# Designing a minibinder for Simkania peptide deformylase

Target, peptide deformylase from Simkania: MLRDLTYYGNPVLRKKCQQIEEITDEIRRLGQDLMETVLAMDGAGLSAPQVGELHRIFVIRYANGQDSEGWPIICPPCVFINPILSNPSIEMITHGEGCMSIPGIYEKVTRPRTIEVEYMDLEGKMHKEIATDWRARAIMHENDHLNGVLNIDRIHPNRKKKIEGALREIKKQYN

Starting binder, 79 residues: MSKKELKEKLKKAESDEEIAEILLKFMPRPYRIFLSSLSDEEKRKALLNMAKNFSEEIKEEGVEEFIDYMIEGFGYGIF

Folding the sequences together gives this model.
């Protein structure tokens, strides 16, 4: 089922999500809703707080191959349950980021180039990988949501000051 | 439009406004909906702020790497 998004100013985006102790039918439904919603919204990832839920789960879009016009062929998103991040690289990368819950904002964020992640999928299977570049950035962005952290918390303070007006407009429109 | 056509359009863009208009079509749905709800003046301001950041990334990385990074990211780095 498609879910409505929560937007900047909603308190749910600042709360810490709870560990998932068992993959119940409710958790499977939430994972499916996140996958369906991120695809419908054309986003790169989506976390449970962005649909009003406080469980430690997010999804990242996945593609395999390219079509005749050079665009990625979209696959079902990857599901991350109870992710644990470790061993961030010393090497840092600065690149622009947006957030679907903060529409109209696109700002530079500095993050490690690589990160190790351990997580469970909807089938209950454990995965461990070293993610790099785009995938690492996406994983760290979505994991921040599980801890009530937004990408605008990680931008240069001068930029944070300059976007306060735009943030107020988002809050006004959706709250 | 094809990936190749997008790259050529971005290489030929002469302003931050033109870059923003090209990329708006590929932004995630929440961005497109929010921007469409603003007055023309407010929409223009928001697009120009975003376009400045895109333009800086294109200058620093080159059009090819910018597009490859954005395509890998599905939704042009918008999570």
């Amino acid at each position: 089922m498609l879910r409505d998004l929560t937007y900047y100013g909603n308190p749910v985006l600042r709360k810490k999500c709870q560990q998932i102790e068992e993959i119940t039918d409710e958790i499977r439904r939430l994972g499916q809703d996140l996958m369906e919603t991120v695809l419908a919204m054309d986003g790169a990832g989506l976390s449970a707080p962005q649909v009003g839920e406080l469980h430690r789960i997010f999804v990242i879009r996945y593609a395999n191959g390219q079509d005749s016009e050079g665009w990625p062929i979209i696959c079902p998103p990857c599901v991350f349950i109870n992710p644990i991040l470790s061993n961030p690289s010393i090497e840092m990368i600065t690149h622009g980021e947006g957030c679907m819950s903060i529409p109209g904002i696109y700002e530079k964020v500095t993050r490690p180039r690589t990160i190790e992640v351990e997580y469970m999928d909807l089938e209950g299977k454990m995965h461990k990988e070293i993610a790099t570049d785009w995938r690492a950035r996406a994983i760290m962005h979505e994991n921040d949501h599980l801890n009530g952290v937004l990408n605008i918390d990680r931008i240069h303070p001068n930029r944070k000051k300059k976007i306060e007006g735009a943030l107020r407009e988002i809050k006004k429109q959706y709250n | 439009m094809s990936k190749k056509e997008l790259k050529e359009k971005l290489k030929k863009a002469e302003s931050d406004e033109e870059i923003a208009e090209i990329l708006l079509k590929f932004m995630p749905r929440p961005y497109r909906i929010f921007l469409s709800s603003l007055s023309d003046e407010e929409k223009r301001k928001a697009l120009l702020n975003m376009a400045k950041n895109f333009s800086e990334e294109i200058k620093e990385e080159g059009v090819e790497e910018f597009i490859d990074y954005m395509i890998e990211g599905f939704g042009y780095g918008i999570f």

The site includes the target's loop from G98 to G104, the neighboring strand carrying Y106 and K108, and a helix bearing E169, I170, Q173 and Y174. The target's M41, D42, W71, H95 and W134 provide further contact points.

All structures and binding effects here are computed predictions; nothing has been measured. Each trial mutates the template, meaning the best design so far, and is compared with it. Mutated positions always belong to the binder.

## Helical contacts and the binder's tail

Trial 1. Should I worry about P to K at position 30 with I to K at position 71? P30 rests against the target's L5, M41 and M100, and I71 against its W71 and P72.

Result: Yes, predicted binding worsens sharply, and both mutations are dropped. K30 leaves the nonpolar patch, hydrogen-bonds to the backbone of the target's D42 and sits near its positive R61. K71 keeps the old contacts and bonds to the target's G70 backbone. Positive charge probably suits these nonpolar spots poorly, though either mutation could be responsible.

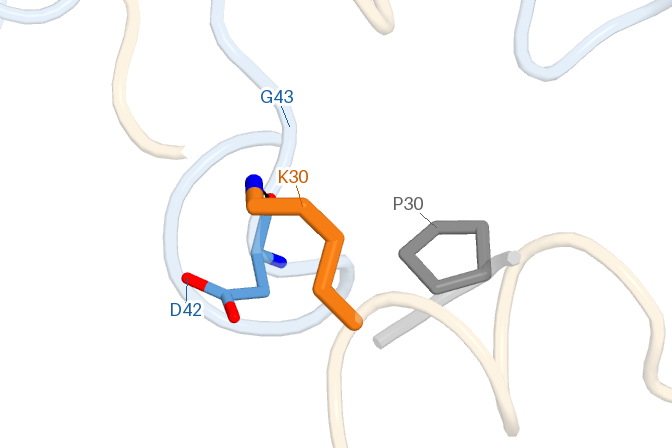
P to K at position 30 beside the target's D42 and G43, with the old side chain gray, the new one orange and target residues blue. Only one of the repeated predictions is pictured each time, with dashes for its possible hydrogen bonds; the description keeps to bonds found in a majority of the models.

Trial 2. Could M to Y at position 50 with F to I at position 79 boost affinity? M50 touches the target's G104 and Y106. F79 lies among its A44, E97, R137, A138 and H141, with backbone hydrogen bonds to G98 and M100.

Result: No, the pair is predicted to reduce binding and is not kept. Y50 retains only the target's Y106, while I79 loses A44 and the M100 bond but reaches E142. Either new shape may fit less well.

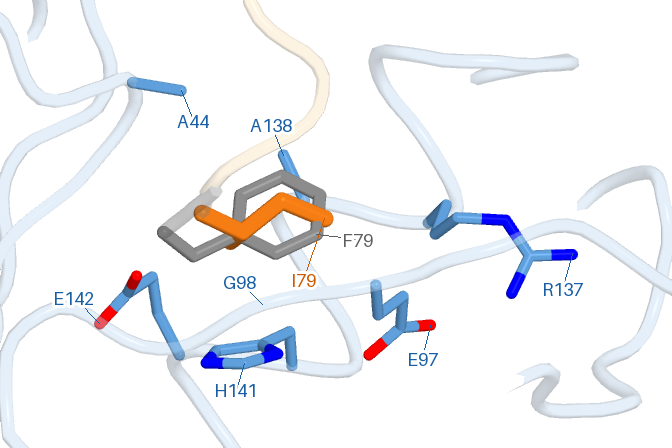
F to I at position 79, with the target's E97, G98, R137, A138 and H141.

Trial 3. How would you describe the impact of L to V at position 6 with E to Q at position 60? L6 leans on the target's W71, and E60 forms a salt bridge with its K108.

Result: Negligible, the prediction suggests, so the template stands. V6 still reaches the target's W71, while Q60 has no lasting contact. That salt bridge seems dispensable, perhaps because the binder's E56 also pairs with the same lysine.

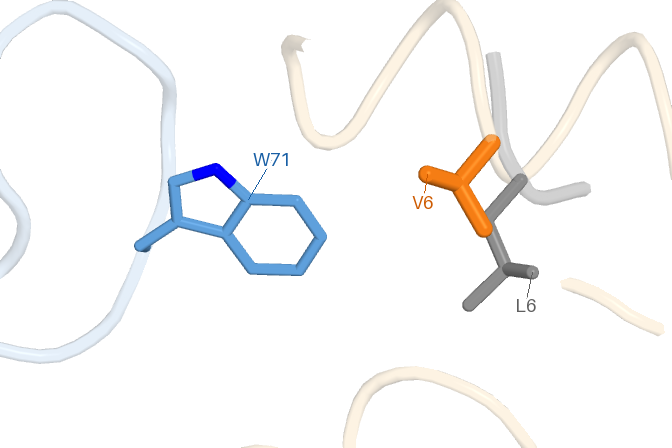
L to V at position 6, next to the target's W71.

Trial 4. Which direction does binding move with F to W at position 34? F34 nestles among the target's P103, I170, Q173 and Y174.

Result: Downward, in the model, and F34 stays. W34 touches only the target's P103 and G104, and the binder's S37 loses its hydrogen bond to the target's Q173. The larger ring probably cannot settle between the loop and the helix.

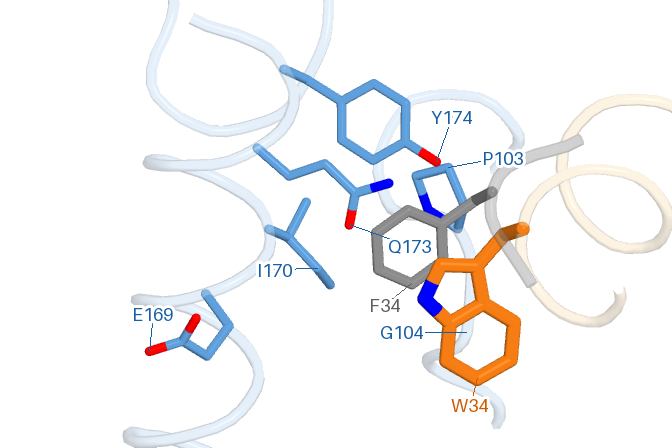
F to W at position 34, among the target's P103, G104, I170, Q173 and Y174.

## Helix 4 and the C-terminal stretch

Trial 5. Might E to R at position 42 with E to A at position 72 damage binding? E42 sits near the target's E169, which is also negative, and E72 lies against its W134.

Result: No, binding is predicted to improve, and this pair enters the template. R42 forms a salt bridge with the target's E169, and A72 only brushes its P72 and W134. Turning repulsion into attraction is a plausible reason, but removing a charge beside an aromatic ring may also help, and the two are not tested separately.

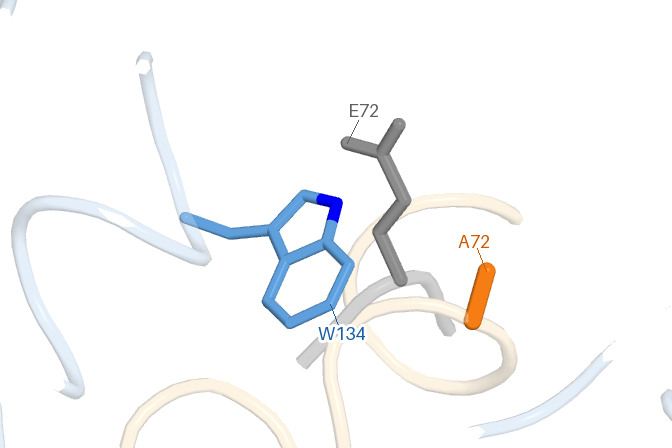
E to A at position 72, beside the target's W134.

Trial 6. Could F to A at position 74 strengthen binding? F74 contacts the target's A44, R61, A63 and W134.

Result: No, predicted binding stays level, and the template keeps F74. A74 makes only glancing contacts in the same area. Despite its many neighbors, the ring apparently contributes little.

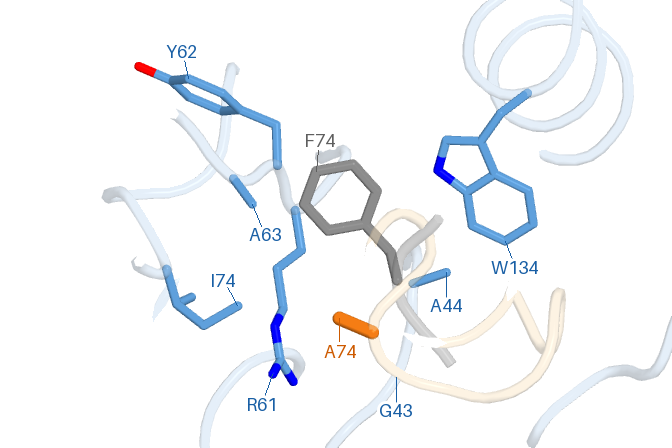
F to A at position 74, with the target's A44, R61, A63 and W134.

Trial 7. What is the impact of Y to S at position 76? Y76, in the binder's tail, makes a backbone hydrogen bond with the target's Y106.

Result: Positive, according to the prediction, and S76 joins the template. The serine only grazes target residues including A44, I60, R61 and W134. Elsewhere, the binder's I78 gains a backbone bond to the target's G98, F79 meets Y106, and M50 regains G104. Removing a bulky ring may let the tail settle more comfortably.

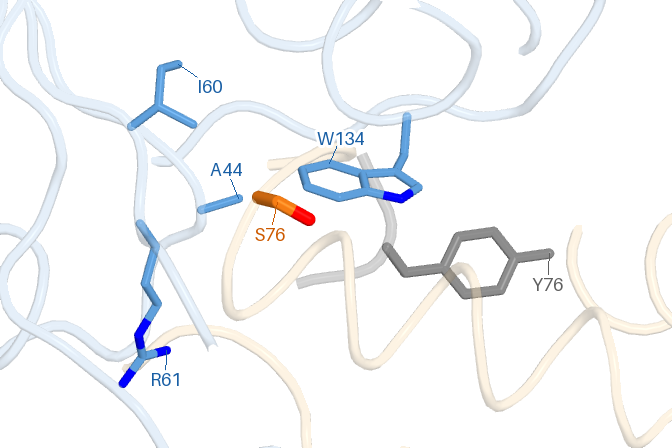
Y to S at position 76, near the target's A44, I60, R61 and W134.

## Around the target's P103 and R61

Trial 8. Which way does binding go with F to W at position 34 and E to D at position 56? F34 now touches the target's P103, G104, I170, Q173 and Y174, while E56 forms a salt bridge with its K108.

Result: Steeply downward, in the model, so neither is kept. The binder cannot be placed reliably, leaving no contacts to interpret. Trial 4 casts suspicion on the tryptophan, but the shorter acid could contribute.

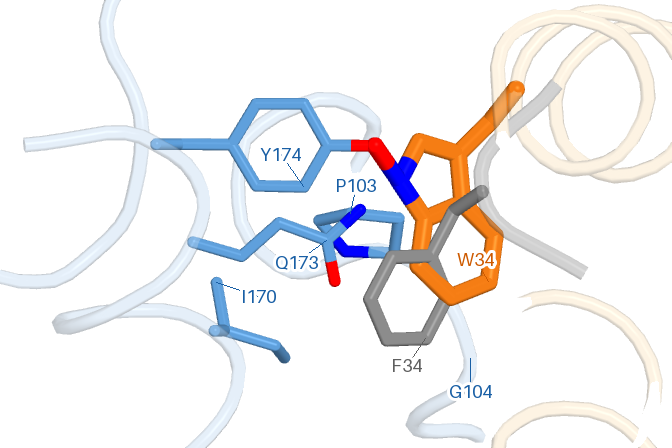
F to W at position 34, with the target's P103, G104, I170, Q173 and Y174.

Trial 9. Is Y to L at position 31 cause for concern? Y31 hydrogen-bonds to the backbone of the target's C99, I102 and I105, and fits against C99, P103, G104 and I105.

Result: Yes, predicted binding falls greatly, and Y31 stays. L31 touches only the target's P103. Leucine has neither a hydroxyl to bond with the backbone nor a long, flat ring to fill the loop, which likely explains the loss.

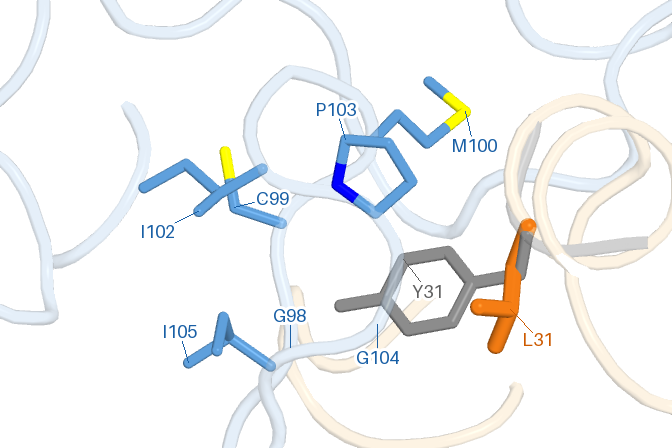
Y to L at position 31, against the target's loop from G98 to I105.

Trial 10. Could F to W at position 34, alone on this template, raise affinity? F34 spans the target's P103 and G104 on one side and I170, Q173 and Y174 on the other.

Result: No, it is predicted to weaken binding a great deal and is discarded. W34 keeps the loop contacts and hydrogen-bonds to the target's Y174, but no longer packs against that helix. The binder's Y31 and M50 also lose contacts, suggesting that the extra bulk disturbs the surrounding fit.

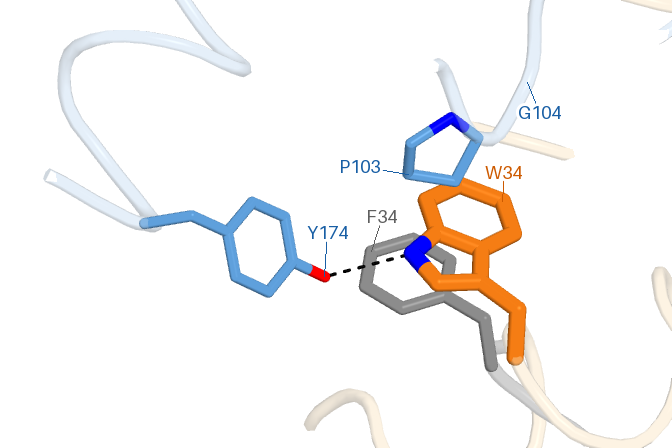
F to W at position 34, beside the target's P103, G104 and Y174.

Trial 11. How would you rate Y to E at position 31 with F to N at position 74? Y31 bonds to the backbone of the target's C99, I102 and I105, while F74 now only skims its D42.

Result: Strongly negative, the prediction says, and the template is unchanged. E31 touches just the target's P103, and N74 lightly meets R61, Y62, A63 and W134. Trials 6 and 9 point to position 31 as the likelier cause: glutamate, like leucine, fails to reproduce the tyrosine's contacts.

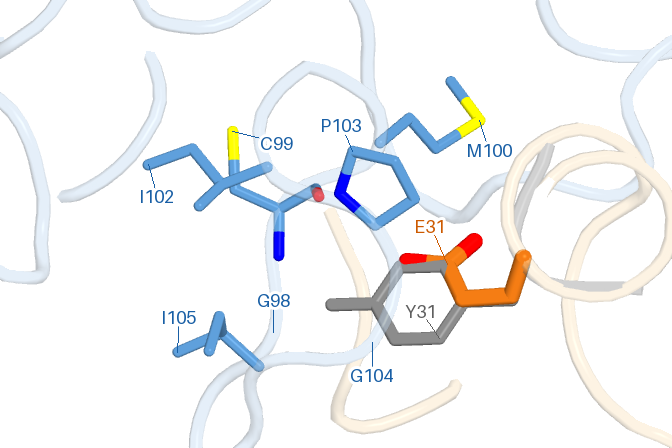
Y to E at position 31, with the target's C99, I102, P103 and I105.

Trial 12. Where does binding move with F to A at position 74, now that S76 is present? F74 makes only a faint contact with the target's D42.

Result: Nowhere; predicted binding stays flat, and F74 remains. A74 makes a backbone hydrogen bond with the target's R61 and touches W134, while the tail exchanges some contacts. This position again seems not to need a ring.

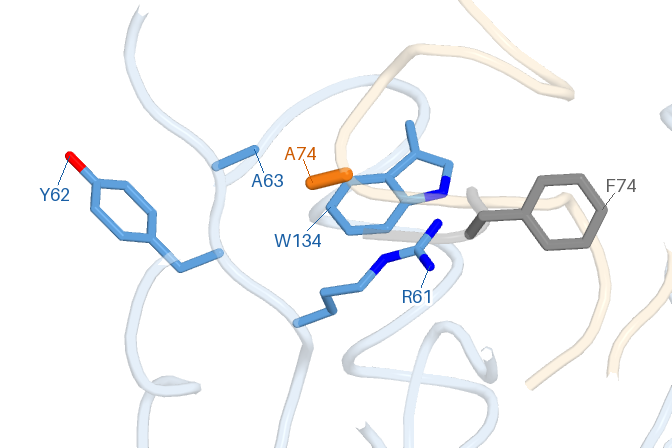
F to A at position 74, near the target's R61, Y62, A63 and W134.

## The N-terminus and the face toward the target's Y106

Trial 13. Should I worry about S to Y at position 2? S2 rests on the target's E69.

Result: No, it seems to leave predicted binding alone, and it is not adopted. Y2 touches the same residue and nothing new. The end of the chain probably has room for a ring but offers it no pocket.

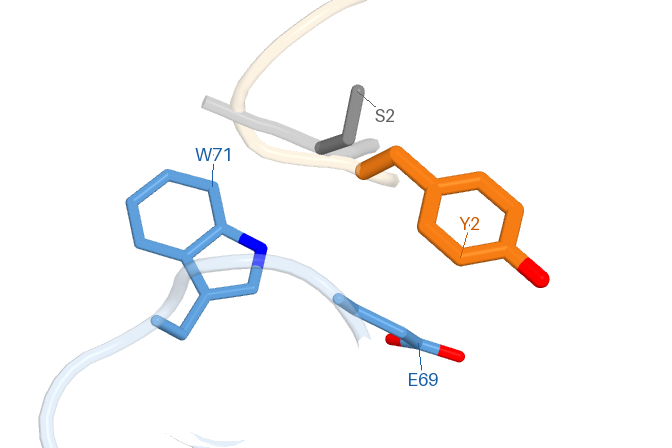
S to Y at position 2, with the target's E69 and W71.

Trial 14. Could F to Y at position 54 boost binding? F54 lies against the target's Y106.

Result: No, binding is predicted to weaken, so F54 stays. Y54 keeps that contact, but its hydroxyl finds no partner on the target. Burying an unpaired polar group may be costly, though the contacts give no clear explanation.

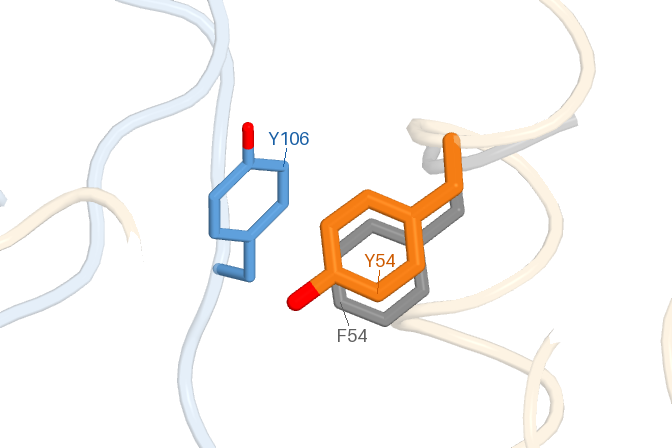
F to Y at position 54, against the target's Y106.

Trial 15. What is the effect of N to A at position 53 with E to D at position 56? N53 touches the target's Y106 and hydrogen-bonds to its backbone, and E56 pairs with its K108.

Result: Negative, in the model, and both are dropped. A53 still touches the target's Y106 but cannot make the side-chain hydrogen bond, and D56 hardly reaches K108. Losing either polar link could account for the decline.

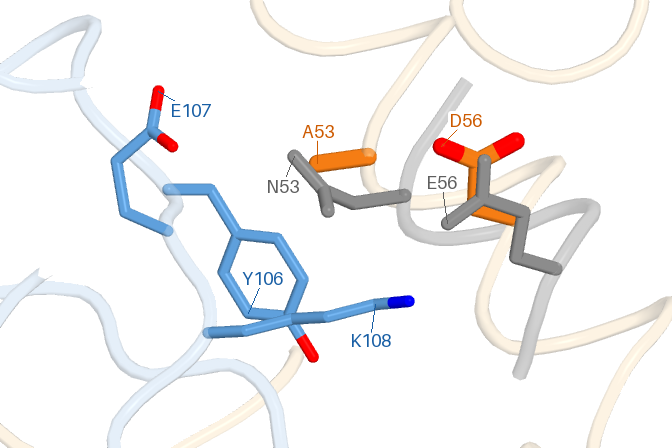
N to A at position 53 and E to D at position 56, along the target's Y106, E107 and K108.

Trial 16. Which direction does binding take with E to D at position 56 and M to F at position 70? E56 forms a salt bridge with the target's K108, and M70 has no consistent target contact.

Result: Neither; predicted binding holds level, and the template stands. D56 keeps the salt bridge this time, and F70 makes no regular contact with the target. The shorter acid thus appears tolerable, which suggests that losing N53 matters more in trial 15.

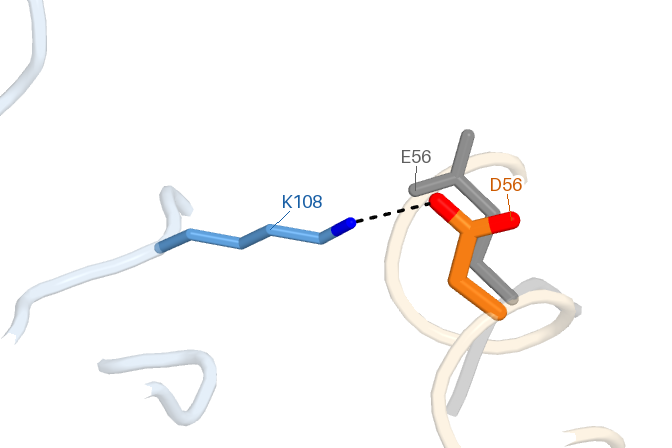
E to D at position 56, beside the target's K108.

Trial 17. Might S to Y at position 2 with E to L at position 57 harm binding? S2 touches the target's E69. E57 lies against its H95 and Y106, hydrogen-bonding to Y106 and to the G96 backbone.

Result: Yes, predicted binding worsens greatly, and neither is kept. The binder shifts position: L57 meets the target's R159 instead, and the N-terminus loses its hold on E69, G70 and W71. Since Y2 alone is neutral in trial 13, the likely cause is leucine's inability to make the glutamate's hydrogen bonds.

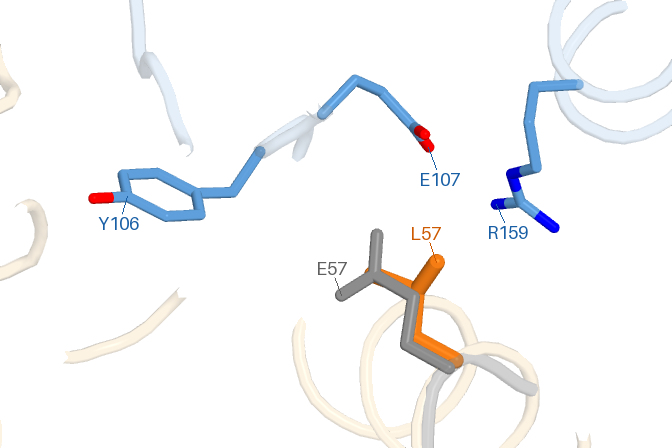
E to L at position 57, with the target's Y106, E107 and R159.

Trial 18. Could M to H at position 50 improve affinity? M50 lies across the target's G104 and Y106.

Result: No, predicted binding drops sharply, and M50 stays. H50 still touches the target's Y106 and even hydrogen-bonds to the G104 backbone. A flexible, nonpolar chain probably fits this surface better than a rigid ring with polar atoms, consistent with the tyrosine in trial 2.

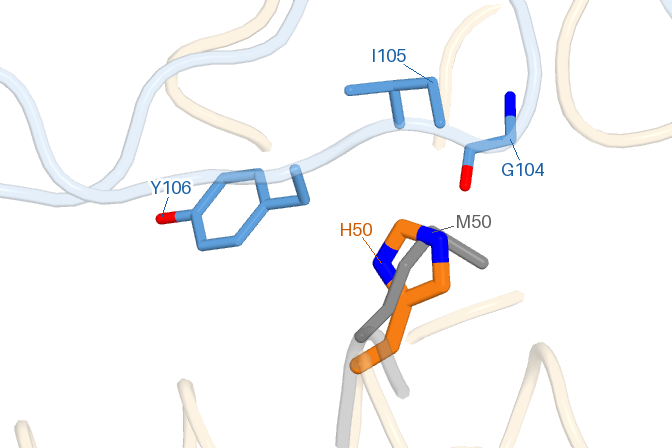
M to H at position 50, with the target's G104, I105 and Y106.

## What this target wants from a binder

The best design comes from trial 7 and carries E to R at position 42, E to A at position 72 and Y to S at position 76. It is predicted to bind better than the starting design, with a confidently modelled interface.

Final binder: MSKKELKEKLKKAESDEEIAEILLKFMPRPYRIFLSSLSDERKRKALLNMAKNFSEEIKEEGVEEFIDYMIAGFGSGIF

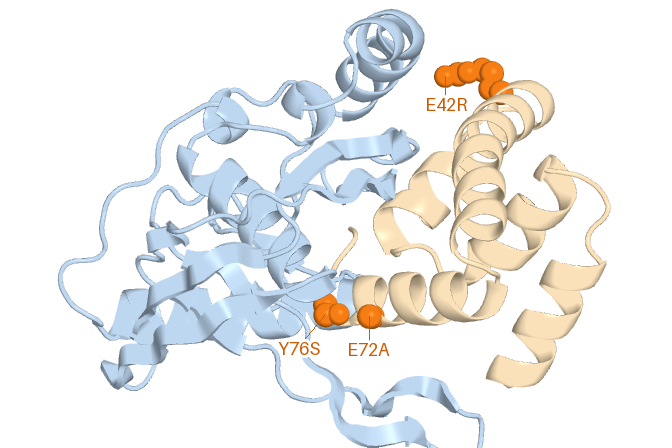
The final complex, with the target pale blue, the binder pale orange and side chains that differ from the start as orange spheres.

The predictions favor two aromatic anchors on the binder: tyrosine at position 31, bonding to the backbone of the target's C99, I102 and I105, and phenylalanine at position 34, wedged between its P103 and the helix carrying Y174. Around the target's Y106, they favor the binder's nonpolar M50 and F54, with hydrogen bonds from E57 and probably N53.

They also favor a small serine at binder position 76 and, as a pair, arginine at 42 facing the target's E169 with alanine at 72. Binder positions 2, 6, 60, 70 and 74 appear tolerant, and either acid can serve at 56.

The modelled results argue against tryptophan at 34, replacing the tyrosine at 31, polar rings at 50 or 54, leucine at 57, and the lysine pair at 30 and 71. A new hydrogen bond does not appear to make up for a side chain that fits poorly.